Nanobody design against a phage tail assembly chaperone-like domain-containing protein

Target sequence: MRYNMNDALLVWKPDSEYVIRGESYSGLEWQSSDTKPTEEEITAKVTELNNAEPMRLLRVERDKRLAACDWRASSDLTLTNDWKTYRQALRDLPASASPKLDSYAELDLSSVSFPTEPS

Starting nanobody, numbered sequentially along the chain rather than by an antibody scheme: QVQLQESGGGLVQAGGSLRLSCAASGHIGSITYMGWFRQAPGKEREFVGAISSSGRARSYADSVKDRFTISRDNAKNTVYLEMNNLKPEDTAVYYCAAVEVLRDSSSSYDPEYYWGQGTQVTVSS

Here is the predicted structure of the unmutated complex.
């Protein structure tokens, strides 16, 4: 998992005061007057963050691949039909992909069927 | 653009103590929290501890929660890691990180990390 309870609380409760000792809810020491989040609420936020991360990384990689061929679309060049199809497949990829993370919490490239660059 | 400079690493006997420092400079006003990660040879970089920019929120990994203390001096823009009762398994390169959390109108969580060069901590038995 890329994100933990600390990440969730920093995003969700940036103005609260607390100490987290370890990686479990039992180690959360709440020190401000606002309501301490429940374990279920924190777990839901952690799940939300981690569920969104593979698609975020796919979009980063997809944008990198589009950028690598942006020069072909210069106004002084002709973008061939093969490259138009390739770039459209890249833009469409997030709608159909189910990306996963590898053991380093990076995008698992084998989990995504990237279109093949034209010759 | 954030620059991080770690110091305080070294060789120490098991049971000993060290204090690591991380001084931040540059465009630090957008930093949400700073923290420490470590990486032993052949292992993944792992979380050690973090402190929010206000100092109001702190967190520690399980492996260090009873032995390490994170603190900050906002006047110096410096975060400290006080490591006590050091063990051989604490041997690693320790990296300071500063995290900028960018929020956009789509409610996406998009952290940007800045990293120091790392400082070696070696704990001998």
């Amino acid at each position: 998992m890329r994100y933990n309870m600390n990440d969730a609380l920093l995003v969700w409760k940036p103005d609260s005061e607390y100490v987290i000792r370890g990686e479990s809810y039992s180690g959360l020491e709440w020190q401000s007057s606002d309501t301490k989040p429940t374990e279920e609420e924190i777990t839901a936020k952690v799940t939300e963050l981690n569920n969104a991360e593979p698609m975020r990384l796919l979009r980063v990689e997809r944008d990198k691949r589009l950028a690598a061929c942006d020069w072909r679309a210069s106004s002084d060049l002709t973008l061939t039909n093969d490259w138009k199809t390739y770039r459209q497949a890249l833009r469409d990829l997030p709608a159909s992909a189910s990306p996963k993370l590898d053991s380093y919490a990076e995008l698992d490239l084998s989990s995504v069927s990237f279109p093949t660059e034209p010759s | 653009q954030v620059q991080l400079q770690e110091s305080g690493g070294g060789l120490v006997q098991a049971g000993g103590s060290l204090r690591l420092s991380c001084a931040a400079s540059g465009h630090i006003g957008s930093i949400t929290y700073m923290g420490w990660f470590r990486q032993a040879p052949g292992k993944e970089r792992e979380f050690v501890g973090a402190i929010s920019s206000s100092g109001r929120a702190r967190s520690y990994a399980d492996s260090v929660k009873d032995r390490f203390t994170i603190s900050r001096d906002n006047a110096k823009n410096t975060v400290y890691l006080e490591m006590n009762n050091l063990k051989p398994e604490d041997t690693a390169v320790y990296y300071c990180a500063a995290v900028e959390v960018l929020r956009d109108s789509s409610s996406s969580y998009d952290p940007e990390y800045y990293w120091g060069q790392g400082t070696q901590v070696t704990v001998s038995s």

All structures and outcomes here are computed predictions, and none has been checked by experiment.

1. What happens when R56K, A57T and R58Y in CDR2 are combined with Y109F in CDR3? The set is computed to be strongly unfavorable. In the starting baseline, binder Arg56 and Arg58 form backbone hydrogen bonds with a target strand at Tyr18 and Ile20, Ala57 rests against target Tyr18, and Tyr109 touches target Tyr3, Val11 and Leu49. The variant cannot be placed reliably on the target. Altering three consecutive residues may disturb the strand pairing, but no single mutation can be blamed.

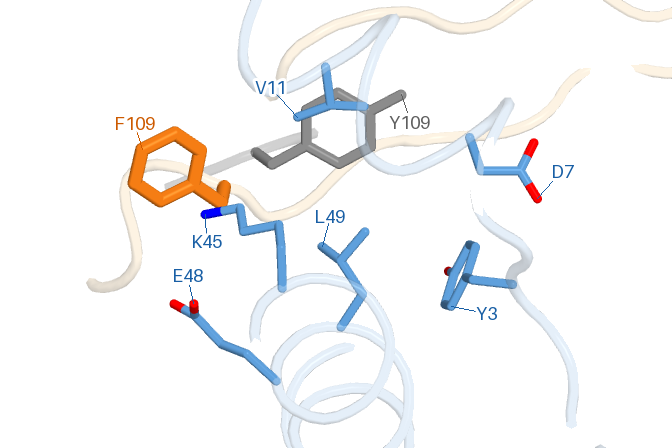
Y109F near target Tyr3, Val11 and Leu49, with the old side chain gray, the new one orange and target residues blue. In every panel, a dashed line is a polar contact in that particular model; some don't hold up in repeat predictions, and the text doesn't count them.

2. How do A57S in CDR2 and Y113W in CDR3 fare together? They come out far behind in the prediction. Binder Ala57 lies against target Tyr18, while Tyr113 only grazes target Arg2. Serine puts a polar hydroxyl where a methyl group meets an aromatic ring, and tryptophan adds bulk. No dependable binding arrangement emerges, and this round alone cannot separate the two effects.

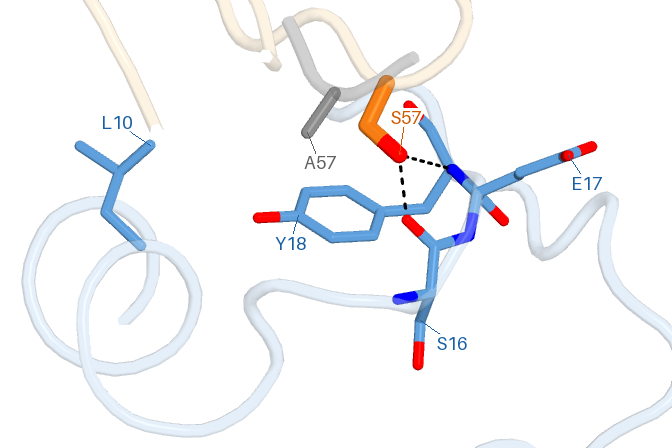
A57S with target Ser16, Glu17 and Tyr18.

3. What does Y113W do by itself? It comes out ahead in the prediction and enters the baseline. Where tyrosine hardly reaches the target, tryptophan lies against Arg2 and Tyr3 and hydrogen-bonds to Tyr3, plausibly because its larger ring spans the gap. Binder Tyr33, Phe47 and Asp62 also gain contacts with target Val11, Asn6 and Glu23, respectively, although Arg58 loses touch with target Val19. This points to A57S as the liability in round 2, at least alongside Trp113.

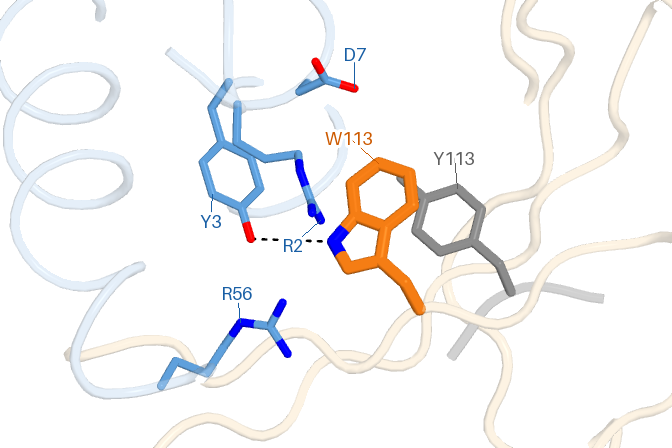
Y113W with target Arg2, Tyr3, Asp7 and Arg56.

4. Does R58K in CDR2 make a difference? It is computed to be about neutral, so the baseline keeps arginine. Both residues make the same backbone hydrogen bonds with target Tyr18 and Ile20. Because the main chain supplies these bonds, one long, positive side chain can apparently stand in for another.

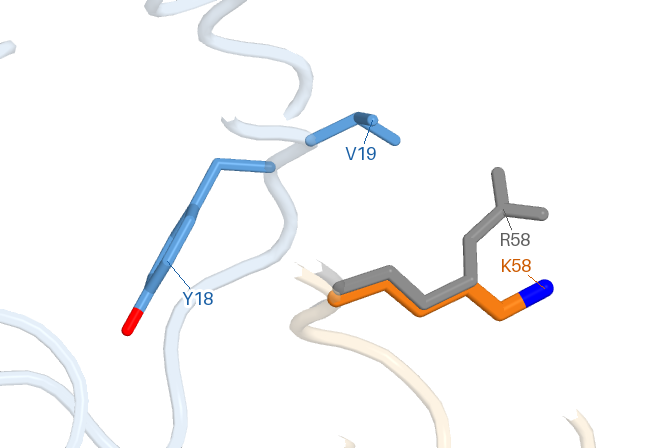
R58K beside target Tyr18 and Val19.

5. What is the effect of T32M in CDR1? The prediction puts it far behind the baseline. Binder Thr32 sits against target Pro14, whereas methionine finds no lasting contact. Farther away, binder Asp62 loses its hydrogen bond and packing with target Glu23, and Val101 parts from target Val11. The short, branched threonine seems to fit a spot that a longer, flexible chain cannot use, and the distant losses suggest that it helps seat the nanobody.

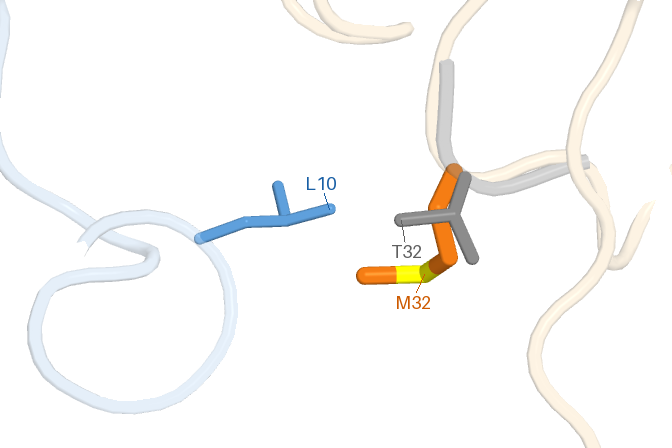
T32M near target Leu10, with the old binder laid onto the new pose.

6. What follows from R56E and A57D in CDR2? The pair is computed to be highly unfavorable. In the baseline, binder Arg56 forms a salt bridge with target Glu17, and Ala57 contacts target Tyr18. The variant has no trustworthy placement. A likely reason is that it brings two negative charges to a stretch of target that already carries Asp15 and Glu17, though their separate costs are unknown.

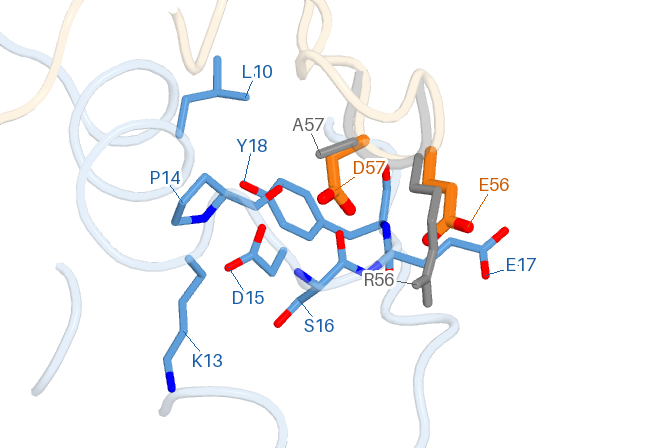
R56E and A57D near target Asp15, Glu17 and Tyr18, with the variant laid onto the earlier design's pose.

7. Where do Y33M in CDR1 and V101W in CDR3 leave the design? They leave it far behind in the prediction. Binder Tyr33 hydrogen-bonds to target Asp7 and covers Leu10 and Val11, but methionine retains only Leu10. Binder Val101 touches target Val11, while tryptophan merely brushes Asp7. The nanobody shifts, regaining contact with target Val19 but losing contacts with Pro14 and Asn6 and the salt bridge to Glu17. Tryptophan may be too large here, although methionine could share the responsibility.

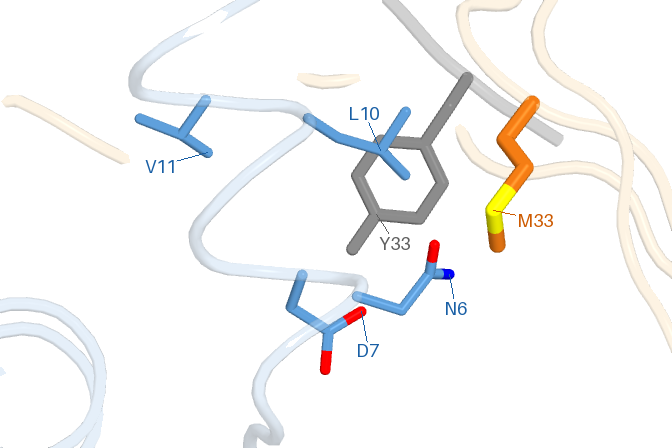
Y33M with target Asn6, Asp7, Leu10 and Val11.

8. What about A50Y and S59Y in CDR2, with S108Y and W113M in CDR3? This combination is computed to be very unfavorable, with no convincing fit to the target. In the baseline, binder Ala50 and Ser108 only skim target Leu10 and Glu48, respectively, and Ser59 nestles against target Asn6 and Ile20. Three tyrosines in place of small residues could crowd the interface. Methionine also lacks the ring and hydrogen-bond donor that Trp113 offers target Tyr3.

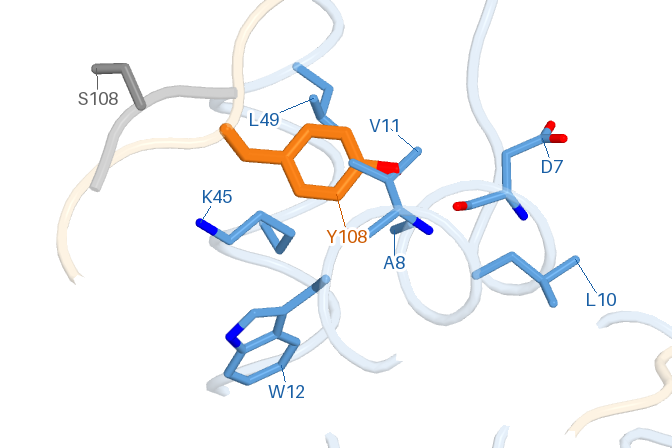
S108Y near target Val11, Trp12 and Lys45, with the variant laid onto the earlier design's pose.

9. How does the design respond to I28T in CDR1, plus E100R, L102R and Y109L in CDR3? It comes out ahead in the prediction, and all four mutations join the baseline. Binder positions 28, 100 and 102 have no persistent target contact before or after. Leu109 meets target Val11, Trp12 and Lys45 just as tyrosine does, so an aromatic ring appears unnecessary there. Binder Pro111 gains contact with target Leu49, while Tyr33 loses its hydrogen bond to target Asp7. These small differences do not clearly explain the gain, which belongs to the group.

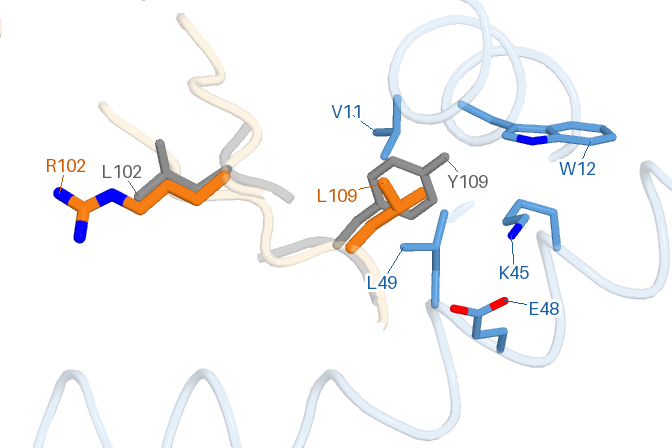
Y109L and L102R with target Val11, Trp12, Lys45 and Leu49.

10. What comes of Y33P in CDR1, A50F in CDR2, and P111A and E112L in CDR3? Together they are computed to be sharply unfavorable, and the complex becomes uncertain. In the baseline, binder Tyr33 covers target Leu10 and Val11, and Pro111 lies against target Tyr3 and Leu49. Binder Ala50 and Glu112 are only just within reach of target Leu10 and Arg56, respectively. Moving prolines into and out of loops may reshape them while weakening two hydrophobic contacts, and phenylalanine may not fit at position 50.

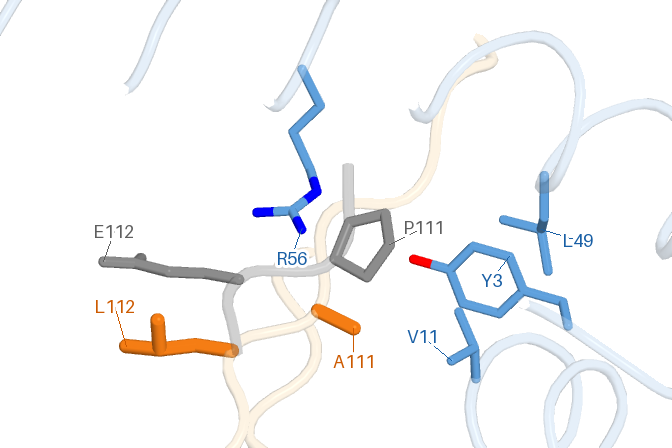
P111A and E112L with target Tyr3, Val11, Leu49 and Arg56.

11. How do S52D, R58H and S59D in CDR2 perform alongside P111K in CDR3? They fall far behind in the prediction, without a credible docked arrangement. Binder Ser52 sits at the fringe of target Leu10 and Pro14, Arg58 pairs with the target strand, Ser59 touches target Asn6 and Ile20, and Pro111 meets target Tyr3 and Leu49. The aspartates and lysine would put charges beside largely nonpolar surfaces, which may be costly because charged groups resist leaving water. Histidine's part is unresolved.

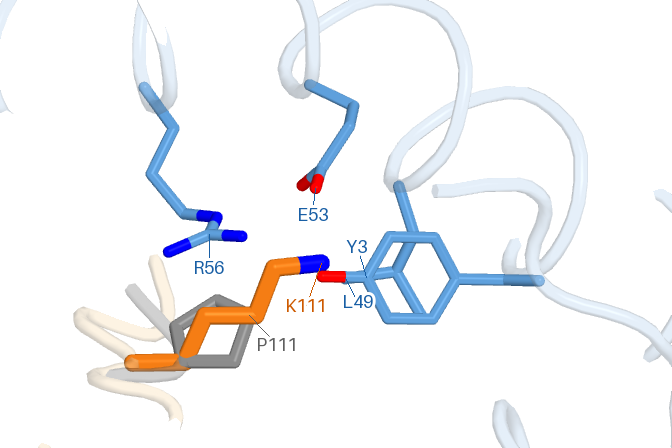
P111K near target Tyr3, Leu49 and Arg56, with the variant laid onto the earlier design's pose.

12. What does R56L in CDR2 change? It comes out roughly level in the prediction, and arginine stays in the baseline. Leucine gives up the salt bridge with target Glu17 but still leans on that residue and keeps the backbone hydrogen bond with target Tyr18. Binder Trp113 also picks up contact with target Arg2. The salt bridge therefore looks dispensable, suggesting that round 6 suffers from the added acidic residues more than from losing arginine.

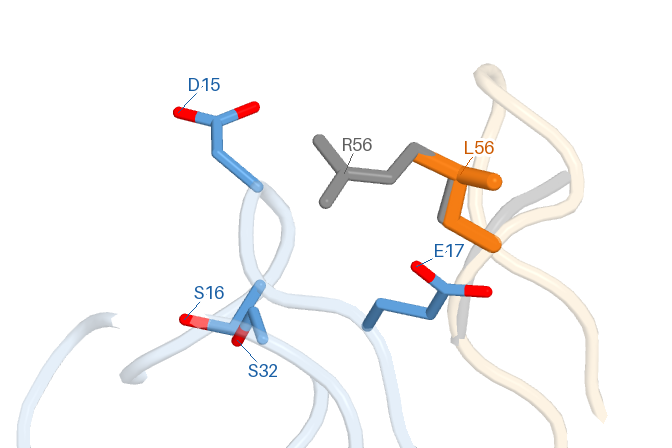
R56L with target Asp15, Ser16 and Glu17.

13. What results from Y33V in CDR1, with V101L, R103W and L109M in CDR3? The set is computed to be heavily unfavorable, and its position on the target is unclear. Binder Tyr33, Val101 and Leu109 all converge on target Val11 in the baseline, while Arg103 lightly touches target Trp12. All the replacements are hydrophobic, so the result suggests that size and shape matter too, without revealing which mutation fits poorly.

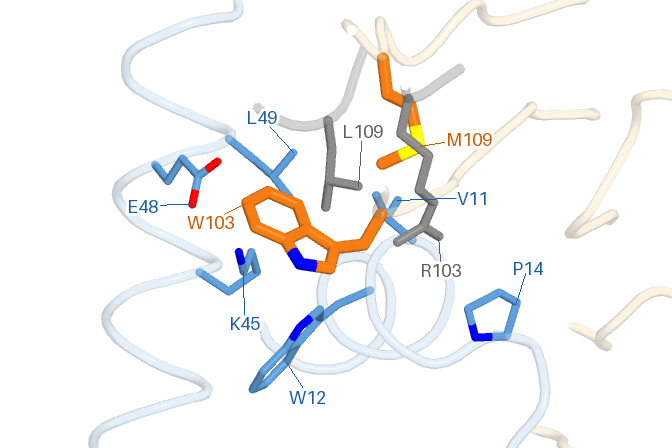
L109M and R103W near target Val11, Trp12 and Lys45, with the variant laid onto the earlier design's pose.

14. What is the outcome of A50Y in CDR2 with R103F in CDR3? The prediction places the pair far behind, with no reliable complex. Binder Ala50 and Arg103 make only glancing contact with target Leu10 and Trp12, respectively, but light contact need not mean room for a ring. Every variant with an aromatic residue at either position has fared badly, though always with other mutations present.

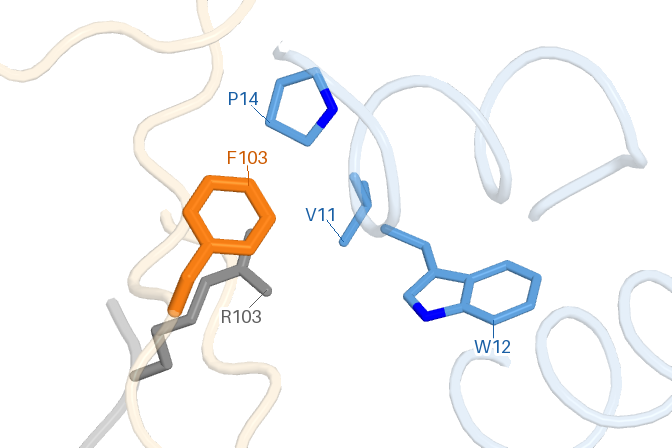
R103F near target Val11, Trp12 and Pro14, with the variant laid onto the earlier design's pose.

15. What do Y33L in CDR1 and S53W in CDR2 bring? The pair is computed to be favorable and is carried into the baseline. Binder Leu33 preserves tyrosine's contacts with target Leu10 and Val11, while position 53 has no sustained target contact as either residue. Binder Ser52 now meets target Pro14, Ser59 trades packing on target Asn6 for Leu10, and Leu109 exchanges contact with target Lys45 for a backbone hydrogen bond to Glu48. A salt bridge between binder Arg45 and target Glu106 disappears. The smaller leucine may let its neighbors settle closer, but neither mutation is tested alone.

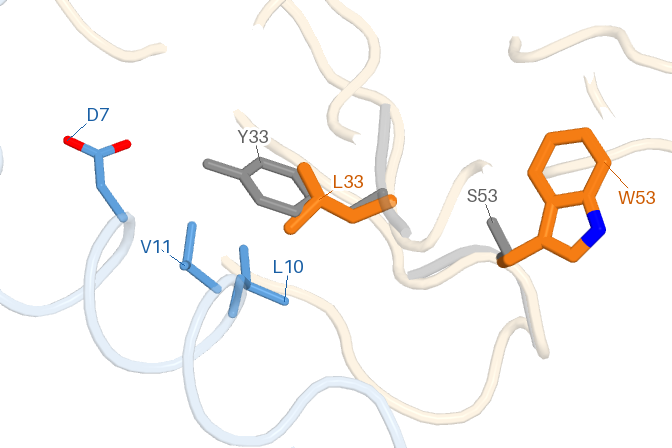
Y33L and S53W with target Asp7, Leu10 and Val11.

16. How does the design fare with G29S in CDR1, R58T in CDR2, and S107G and W113F in CDR3? It comes out far behind in the prediction, with no well-defined placement. Binder Gly29 and Ser107 have no stable target contacts, and Arg58 bonds through its backbone. Binder Trp113, however, lies against target Met1, Tyr3 and Arg56 and hydrogen-bonds to Tyr3. Phenylalanine is smaller and lacks that donor, making it a plausible culprit, though the other mutations could alter loop shape.

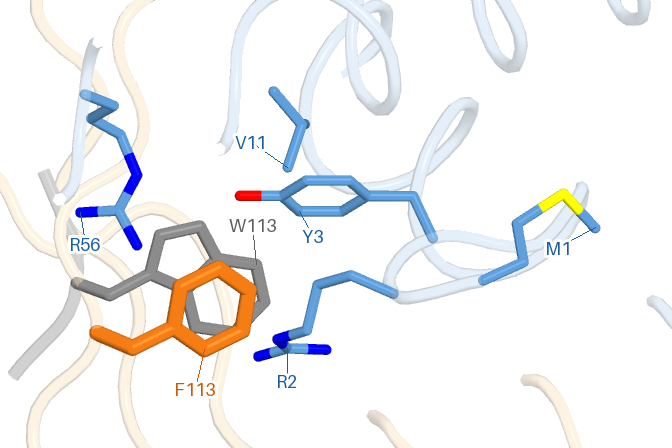
W113F with target Met1, Arg2, Tyr3 and Arg56.

The best design overall is the baseline from round 15, carrying I28T, Y33L, S53W, E100R, L102R, Y109L and Y113W. It comes out far ahead of the start in the prediction, with moderate confidence in its interface.

Final sequence: QVQLQESGGGLVQAGGSLRLSCAASGHTGSITLMGWFRQAPGKEREFVGAISWSGRARSYADSVKDRFTISRDNAKNTVYLEMNNLKPEDTAVYYCAAVRVRRDSSSSLDPEWYWGQGTQVTVSS

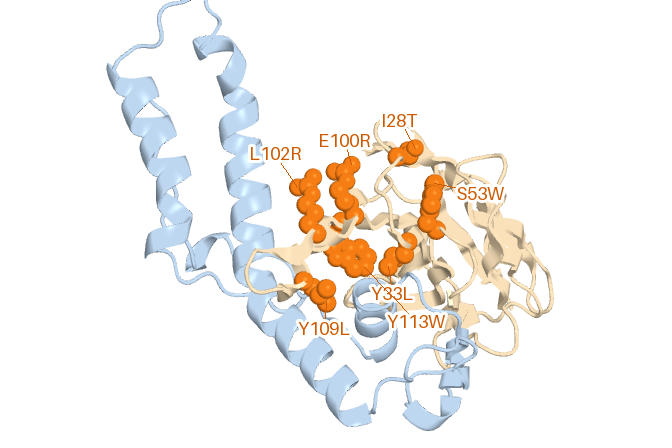
The final complex, with the target pale blue, the binder pale orange and side chains that differ from the start as orange spheres.

For this target, the predictions favor a binder whose residues 56 to 60 pair through their backbone with target Tyr18, Ile20 and Gly22. Within that stretch, leucine is tolerated at 56 and lysine at 58, while the small Ala57 and Ser59 are best retained. Beside it, the predictions favor compact hydrophobic side chains: binder Leu33, Val101, Leu109 and Pro111 cover target Leu10, Val11, Trp12 and Leu49, with Thr32 against target Pro14. Tryptophan at binder position 113, offering a broad ring and a hydrogen bond to target Tyr3, is the one gain traced to a single mutation.

The predictions disfavor methionine at binder position 32 and, alongside Trp113, serine at 57. Less certainly, since these appear only in combinations, they argue against acidic residues along the paired strand, aromatic rings at 50, 101 or 103, and replacing Pro111 or Trp113.